The starting design was an 89-residue minibinder that sat against its target, a PTS EIIB type-2 domain-containing protein from the Terrabacteria group, using helix 2, helix 5 and nearby loops.

Target sequence: MAEMYRVLAVCGAGLATSTHVAKTLQNGLEQRGIETQIRTCSVAESNGVMFQYKPHVILATVSVNSIQPPEGTPVYSGVPLLTGVGSAKVLDEIAAYLTELDKK

Starting binder: SPAFDLDKFLAIPRARRILRGAALMMNGFDDRKAQRTARRLKRRMKREIPNGSADDFARFIRREVLRGTGDPELADGVADQFREIAREQ

The predicted pose of the binder on its target:
Amino acid sequence: MAEMYRVLAVCGAGLATSTHVAKTLQNGLEQRGIETQIRTCSVAESNGVMFQYKPHVILATVSVNSIQPPEGTPVYSGVPLLTGVGSAKVLDEIAAYLTELDKK
Amino acid sequence: SPAFDLDKFLAIPRARRILRGAALMMNGFDDRKAQRTARRLKRRMKREIPNGSADDFARFIRREVLRGTGDPELADGVADQFREIAREQ
């Protein structure tokens, strides 16, 4: 049975940017055989959402210095997913992490 | 070369994609509006920043993404990708 991983996308921009990054991430991980639940939030709400949602992975279009990720929770840049430059590398890294997490 | 050639730089597929990505962000990811915006941004960079450095163009792109999205960190991220590609040349 495939695991459903929780991913939090922390975005500073409006709905169109948040929607695009979430869709690109979900589709990219699905193509790599990984099912995810994806939630988006603003920087201002991110600490509360991280506490409640407990994401396995965080994707940020903002500086990592703007958020306080739980210890051990990796943060990846969402900018490559928005520009399309370097997106495959980010998706491969997330997929590799989640695959290793599943083996534990 | 000591001078930065914008036309030669934007002929690189990854560099052209950064400009298009900026235009997409500015237009809510509408493809047709983004295409028009990308052409206009390139034209404006050539007209408004003659003999500009890579950093001058990255700052221009940052300003335009910030104006279009209201997101300073996203604008920084796009400009950083522009600079990164420029340094590789």

On binder helix 2, R14, R17, I18 and M25 lay along the target stretch from L82 to V85, which Q81 also reached from helix 5. The binder's F29 rested against target T17, H20 and L82, while its D71 and E73 met the target loops at G12 and V62, respectively. The structures and binding effects described here, however plausible, were computed rather than measured.

## Design 1: M25->Q

M25, on binder helix 2, lay against target L82 and T83. Replacing it with glutamine was predicted to diminish binding sharply, and the binder could no longer be placed reliably. Glutamine has a similar reach, so the likely problem was a polar amide facing the hydrophobic L82 side chain.

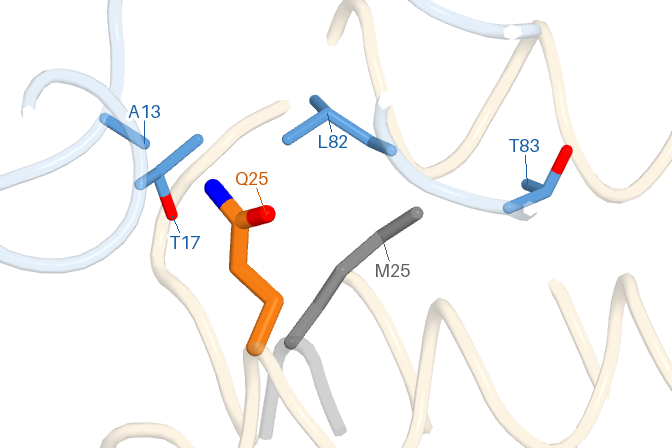
M25->Q laid onto the parent pose, with the old side chain gray, the new one orange, and target A13, T17, L82 and T83 blue. Only one of the repeated predictions is pictured each time, with dashes for its possible hydrogen bonds; the discussion ignores those that don't recur across predictions.

## Design 2: Q81->V

The binder's Q81 touched target V79 and T83 and hydrogen-bonded to T83 and the backbone of V85. With valine there, predicted binding was greatly diminished, and no dependable pose emerged. A short, branched hydrocarbon cannot make those hydrogen bonds, which probably accounted for much of the loss.

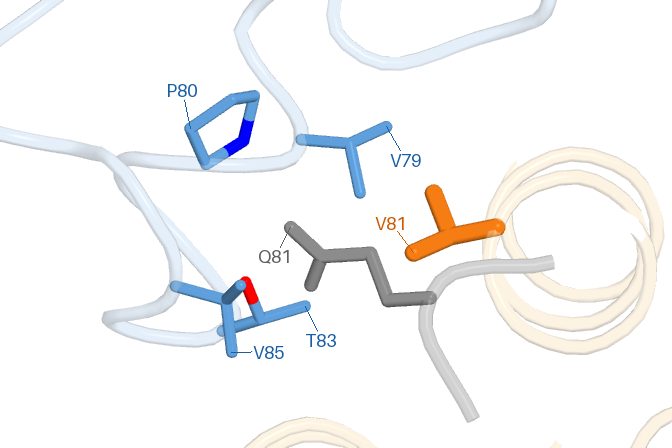
Q81->V beside target V79, P80, T83 and V85.

## Design 3: D71->L

Leucine replaced the binder's loop residue D71, which had contacted target G12 and A13 and hydrogen-bonded to the A13 backbone. Binding was predicted to stay about the same, so the parent sequence was kept.

L71 touched only G12. Elsewhere, binder L74 reached target T61, while binder R14 and Q81 lost contact with target V85 and V79, respectively. The bond to A13 seemed either dispensable or offset by the new packing.

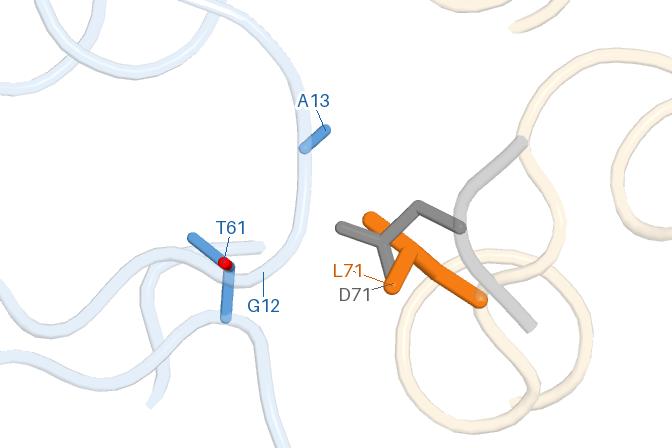
D71->L with target G12, A13 and T61.

## Design 4: Q81->N

This replacement shortened the binder side chain that touched target V79 and bonded to T83 and V85, while keeping its amide. The prediction was for essentially unchanged binding, and glutamine stayed.

The binder adopted a different pose, however, with N81 hydrogen-bonding to the backbone of target T83. The shorter amide apparently found an alternative arrangement, so this did not show that it could do glutamine's job in the original one.

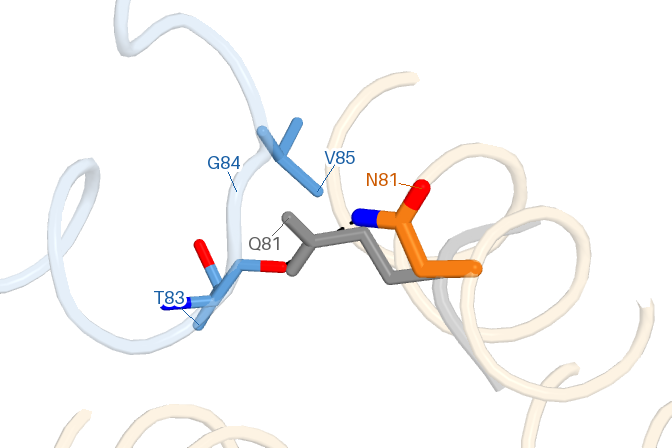
Q81->N near target T83, G84 and V85, with the old binder laid onto the new pose.

## Design 5: F29->V/E73->R

In the parent sequence, loop residue F29 leaned on target T17, H20 and L82, and E73 on helix 5 met target V62. Together, the replacements were predicted to diminish binding severely, leaving no trustworthy model of the complex. Losing the aromatic ring could have removed useful packing, and reversing the charge could have disturbed helix 5's fit, but their effects could not be separated.

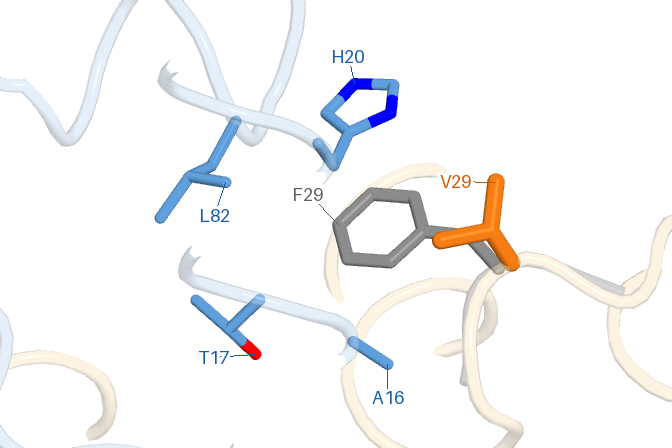
F29->V overlaid on the parent pose, with target A16, T17, H20 and L82.

## Design 6: F29->Y

Here the binder ring facing target T17, H20 and L82 acquired a hydroxyl group. This was predicted to boost binding, and the design became the parent sequence.

Y29 kept the ring's contacts and added a hydrogen bond to the backbone of target L82, although binder D71 stopped packing against target A13. The gain plausibly came from satisfying a backbone polar group without giving up aromatic packing.

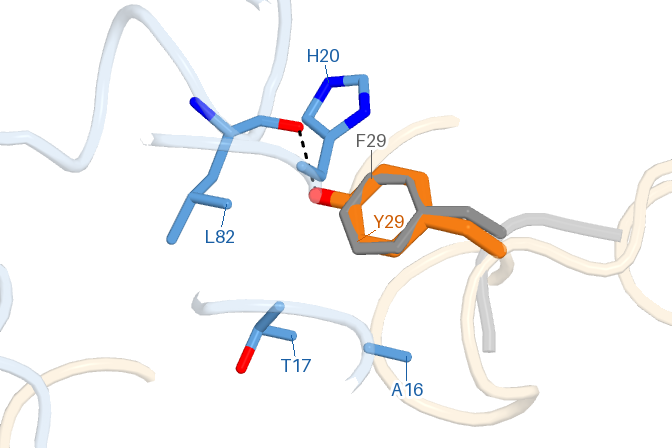
F29->Y among target A16, T17, H20 and L82.

## Design 7: I18->L/P72->A

I18 on binder helix 2 contacted target T83 and V85, whereas P72 on helix 5 had no consistent contact with the target. The pair boosted predicted binding, and both replacements were carried forward with Y29.

L18 touched the same target residues, and binder Q81 gained packing against target V85. Leucine generally suits a helix better than isoleucine and may have fitted this surface more closely, while alanine may have altered the start of helix 5. Neither was tested alone, so neither could take the credit.

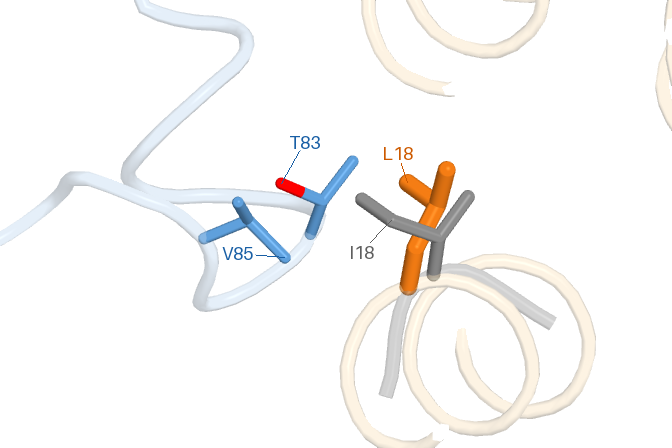
I18->L against target T83 and V85.

## Design 8: Y29->N

Asparagine took the place of binder Y29, which had covered target T17, H20 and L82 and bonded to the L82 backbone. Predicted binding diminished steeply, and the binder's position became uncertain. Asparagine can form hydrogen bonds, but it probably lacked both the length to reach that backbone and the broad surface shared by phenylalanine and tyrosine.

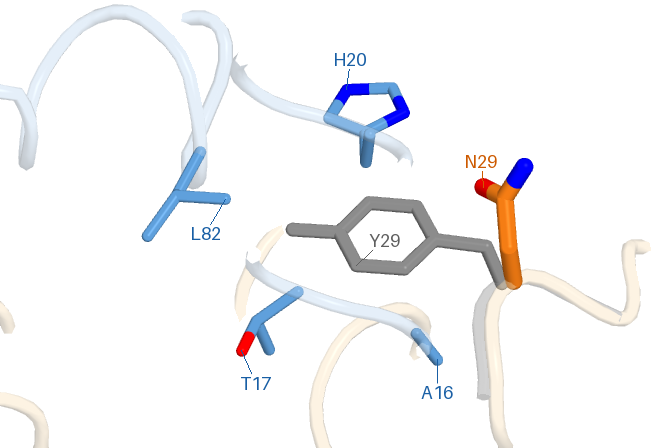
Y29->N superimposed on the parent pose, with target A16, T17, H20 and L82.

## Design 9: I85->L

The binder's I85, on helix 5, only grazed the target's V85. Leucine made no appreciable difference to predicted binding and was not adopted. It remained just as marginal a contact, and binder Q81 lost its packing against target V85. This position seemed too peripheral for a change in branching to matter.

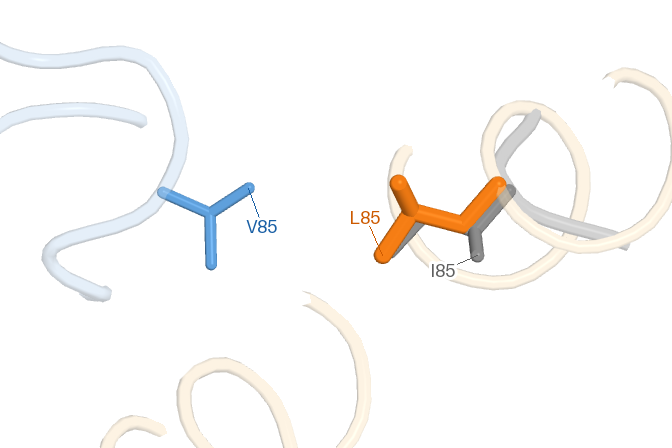
Binder I85->L next to target V85.

## Design 10: R14->V

R14 on binder helix 2 rested against target V85. With valine in its place, binding was predicted to hold level, and the parent sequence stood. V14 still reached V85, suggesting that this contact needed only some hydrocarbon surface and gained little from arginine's charge.

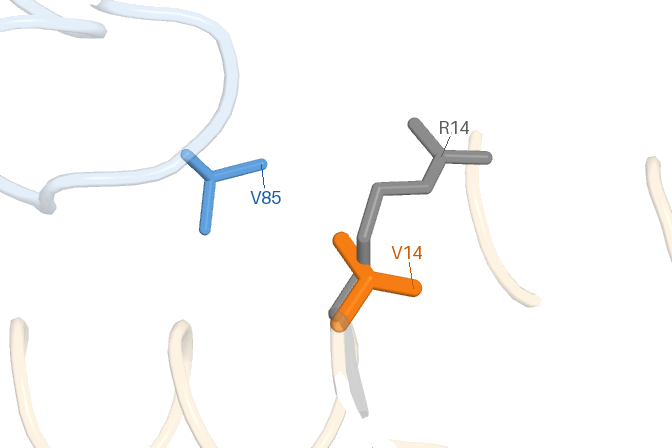
R14->V next to target V85.

## Design 11: E73->T

By this stage, binder E73 touched target V62 and also hydrogen-bonded to S66 and the backbone of S63. Threonine left predicted binding about where it was and was not retained. T73 kept only the V62 contact. Glutamate's bonds may have offered little net benefit, since holding a long, charged side chain in place costs both flexibility and hydration.

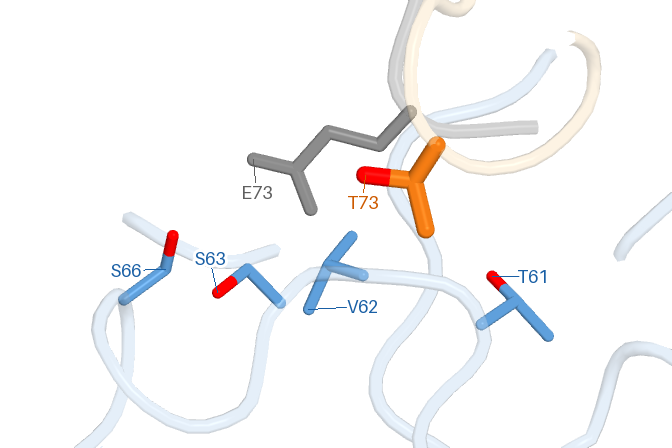
E73->T with target T61, V62, S63 and S66.

## Design 12: R17->K/Q81->I

Binder R17 lay against target G84 and V85, while binder Q81 both packed and hydrogen-bonded at target T83 and V85. This double replacement was predicted to diminish binding by a large margin.

K17 merely brushed T83, G84 and V85, and I81 touched V85 without the hydrogen bonds. Binder E73 also lost its bond to the target S63 backbone. The earlier valine result made position 81 the natural suspect, though lysine's looser contact could have contributed.

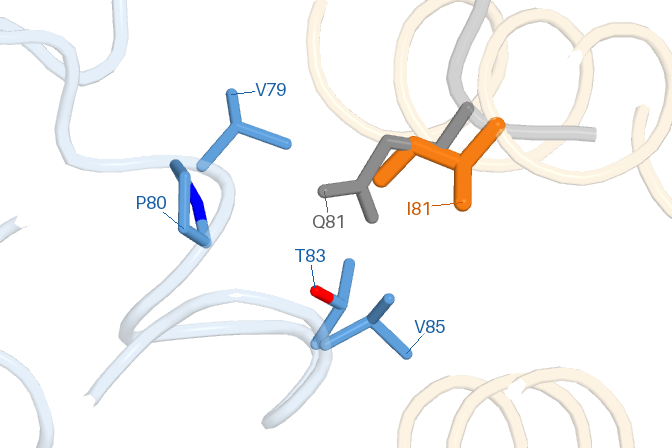
Q81->I with target V79, P80, T83 and V85.

## Design 13: L18->T

The binder's L18 covered target T83 and V85. Threonine at this position greatly diminished predicted binding.

T18 scarcely reached V85. Farther away, binder L74 lost its contact with target L82, and binder E73 exchanged its hydrogen bond to target S63 for simple packing. Isoleucine is also beta-branched and had been tolerated, so threonine's smaller size and polarity were the likelier causes.

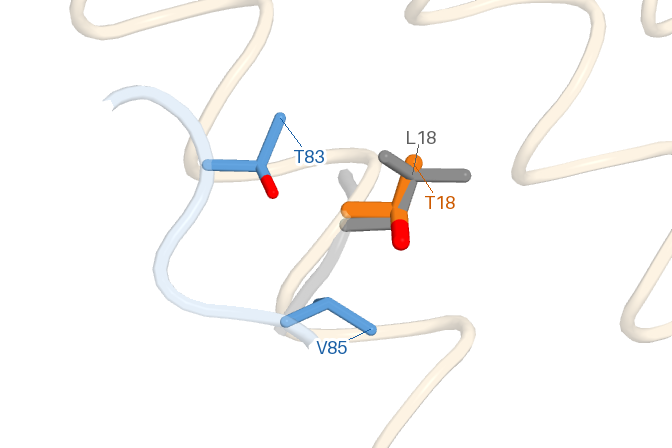
L18->T beside target T83 and V85.

## Design 14: L18->F

The same binder leucine, lying over target T83 and V85, was next replaced with phenylalanine. No real change in binding was predicted, and leucine remained. F18 contacted T83 but no longer V85. Its larger hydrophobic surface may have compensated, consistent with a position that needed nonpolar bulk but accepted several shapes.

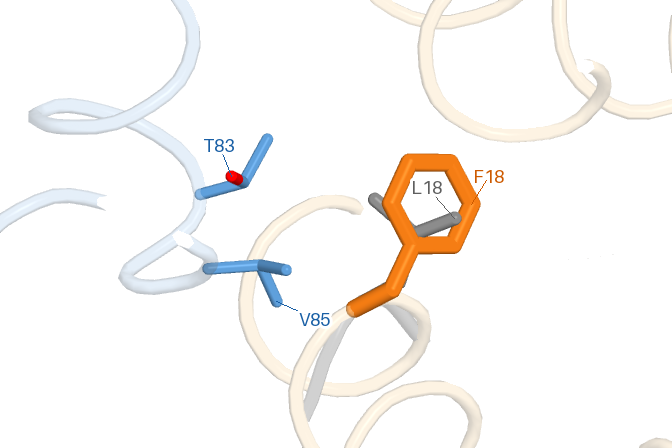
L18->F beside target T83 and V85.

## Design 15: E73->D

This replacement shortened the acidic binder side chain that touched target V62 and bonded to S63 and S66. Aspartate was predicted to boost binding and joined the parent sequence.

D73 kept the V62 contact and the S63 backbone bond but lost the bond to S66, so the contacts alone did not explain the gain. Perhaps the shorter side chain reached the backbone at a lower cost in flexibility, giving a net benefit that neither glutamate nor threonine offered.

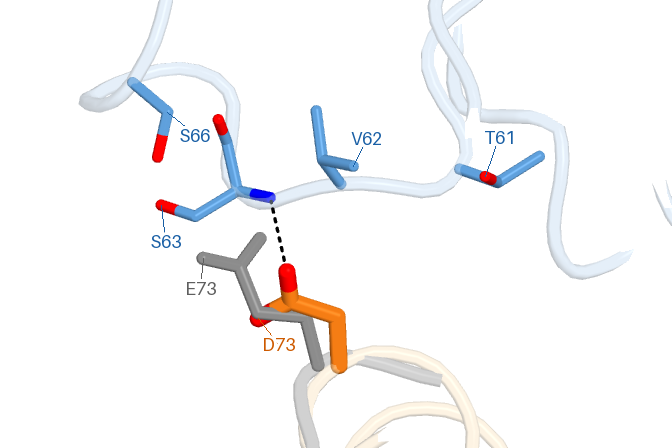
E73->D with target T61, V62, S63 and S66.

## Design 16: L74->V

L74 on binder helix 5 sat against target L82. Trimming it to valine had little effect on predicted binding, and the replacement was dropped. V74 still touched L82, although binder M25 lost its packing with target T83 and binder Y29 its packing with L82. The interface apparently absorbed these small shifts.

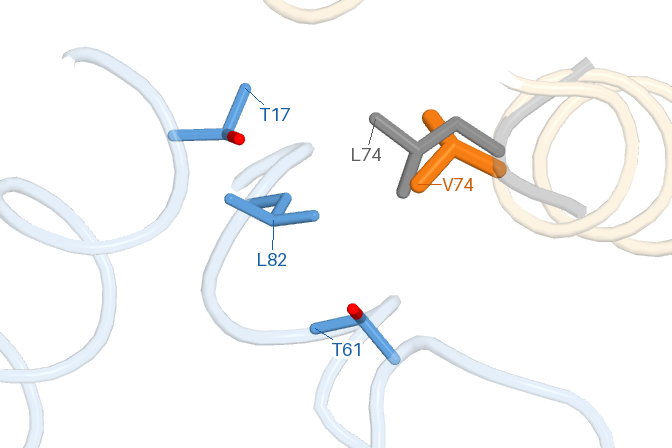
L74->V near target T17, T61 and L82.

## Design 17: Q81->N

Asparagine was tried again, now in a parent sequence carrying L18, Y29, A72 and D73, where Q81 packed against and bonded to target T83 and V85. This time it was predicted to diminish binding drastically, with no reliable pose.

Its earlier tolerance had come with a change of pose. The intervening replacements may have favored an arrangement that needed glutamine's full reach, illustrating how a neutral result can depend on the rest of the sequence.

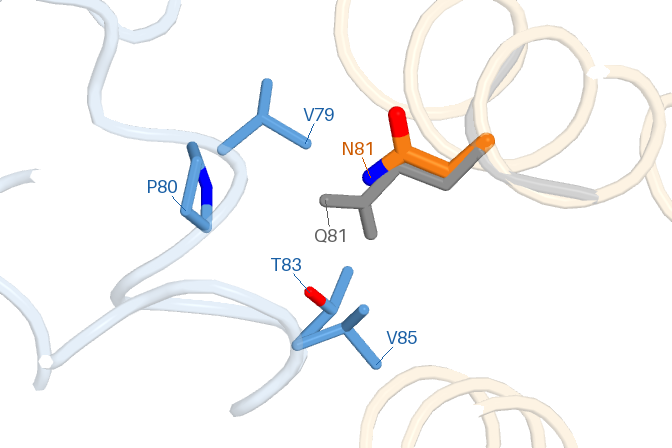
Q81->N laid onto the parent pose, with target V79, P80, T83 and V85.

## Design 18: R17->L/G28->L

Binder R17 contacted target G84 and V85, and the binder's loop residue G28 just skimmed target A16. With leucine at both positions, binding was predicted to remain much the same, so neither was kept. L17 preserved arginine's contacts, and L28 settled against A16. Either that added contact was worth little or the replacements offset each other.

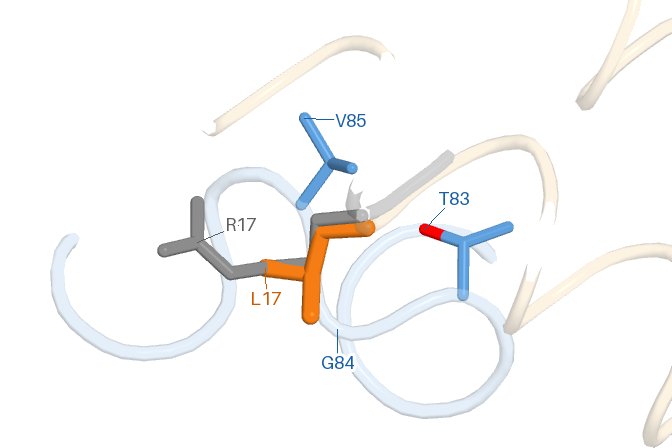
R17->L with target T83, G84 and V85.

## The resulting binder

The best overall was design 15, carrying I18->L/F29->Y/P72->A/E73->D. Together these were predicted to boost binding greatly over the start, and the interface was modelled with confidence.

Final binder: SPAFDLDKFLAIPRARRLLRGAALMMNGYDDRKAQRTARRLKRRMKREIPNGSADDFARFIRREVLRGTGDADLADGVADQFREIAREQ

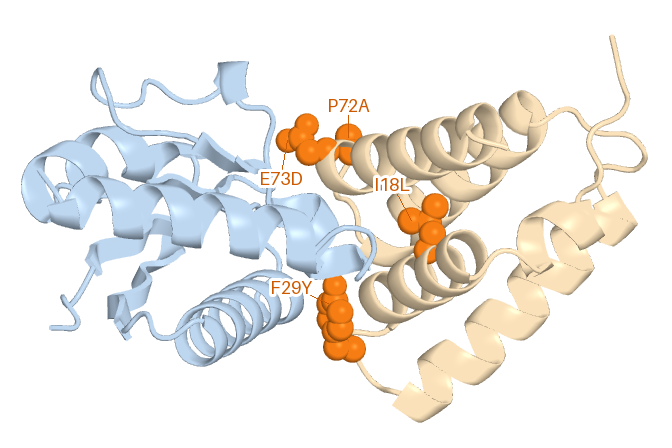
The whole final complex, with the target pale blue, the binder pale orange and the side chains changed from the start as orange spheres.

The predictions favored a binder that covered target L82 to V85 with nonpolar surface and placed hydrogen bonds on nearby backbone. On the binder, that meant a sizeable hydrophobic residue such as leucine at 18, methionine at 25, and tyrosine at 29 to span target T17, H20 and L82. They also favored glutamine at 81, long enough to bond to target T83 and V85, and aspartate at 73 against target V62 and S63.

Binder R17 and L74 completed the interface but appeared more tolerant, as did positions 14, 71 and 85. The predictions argued against polar replacements at 18 and 25, losing the ring at 29, and either removing the amide at 81 or, in the improved binder, shortening its reach.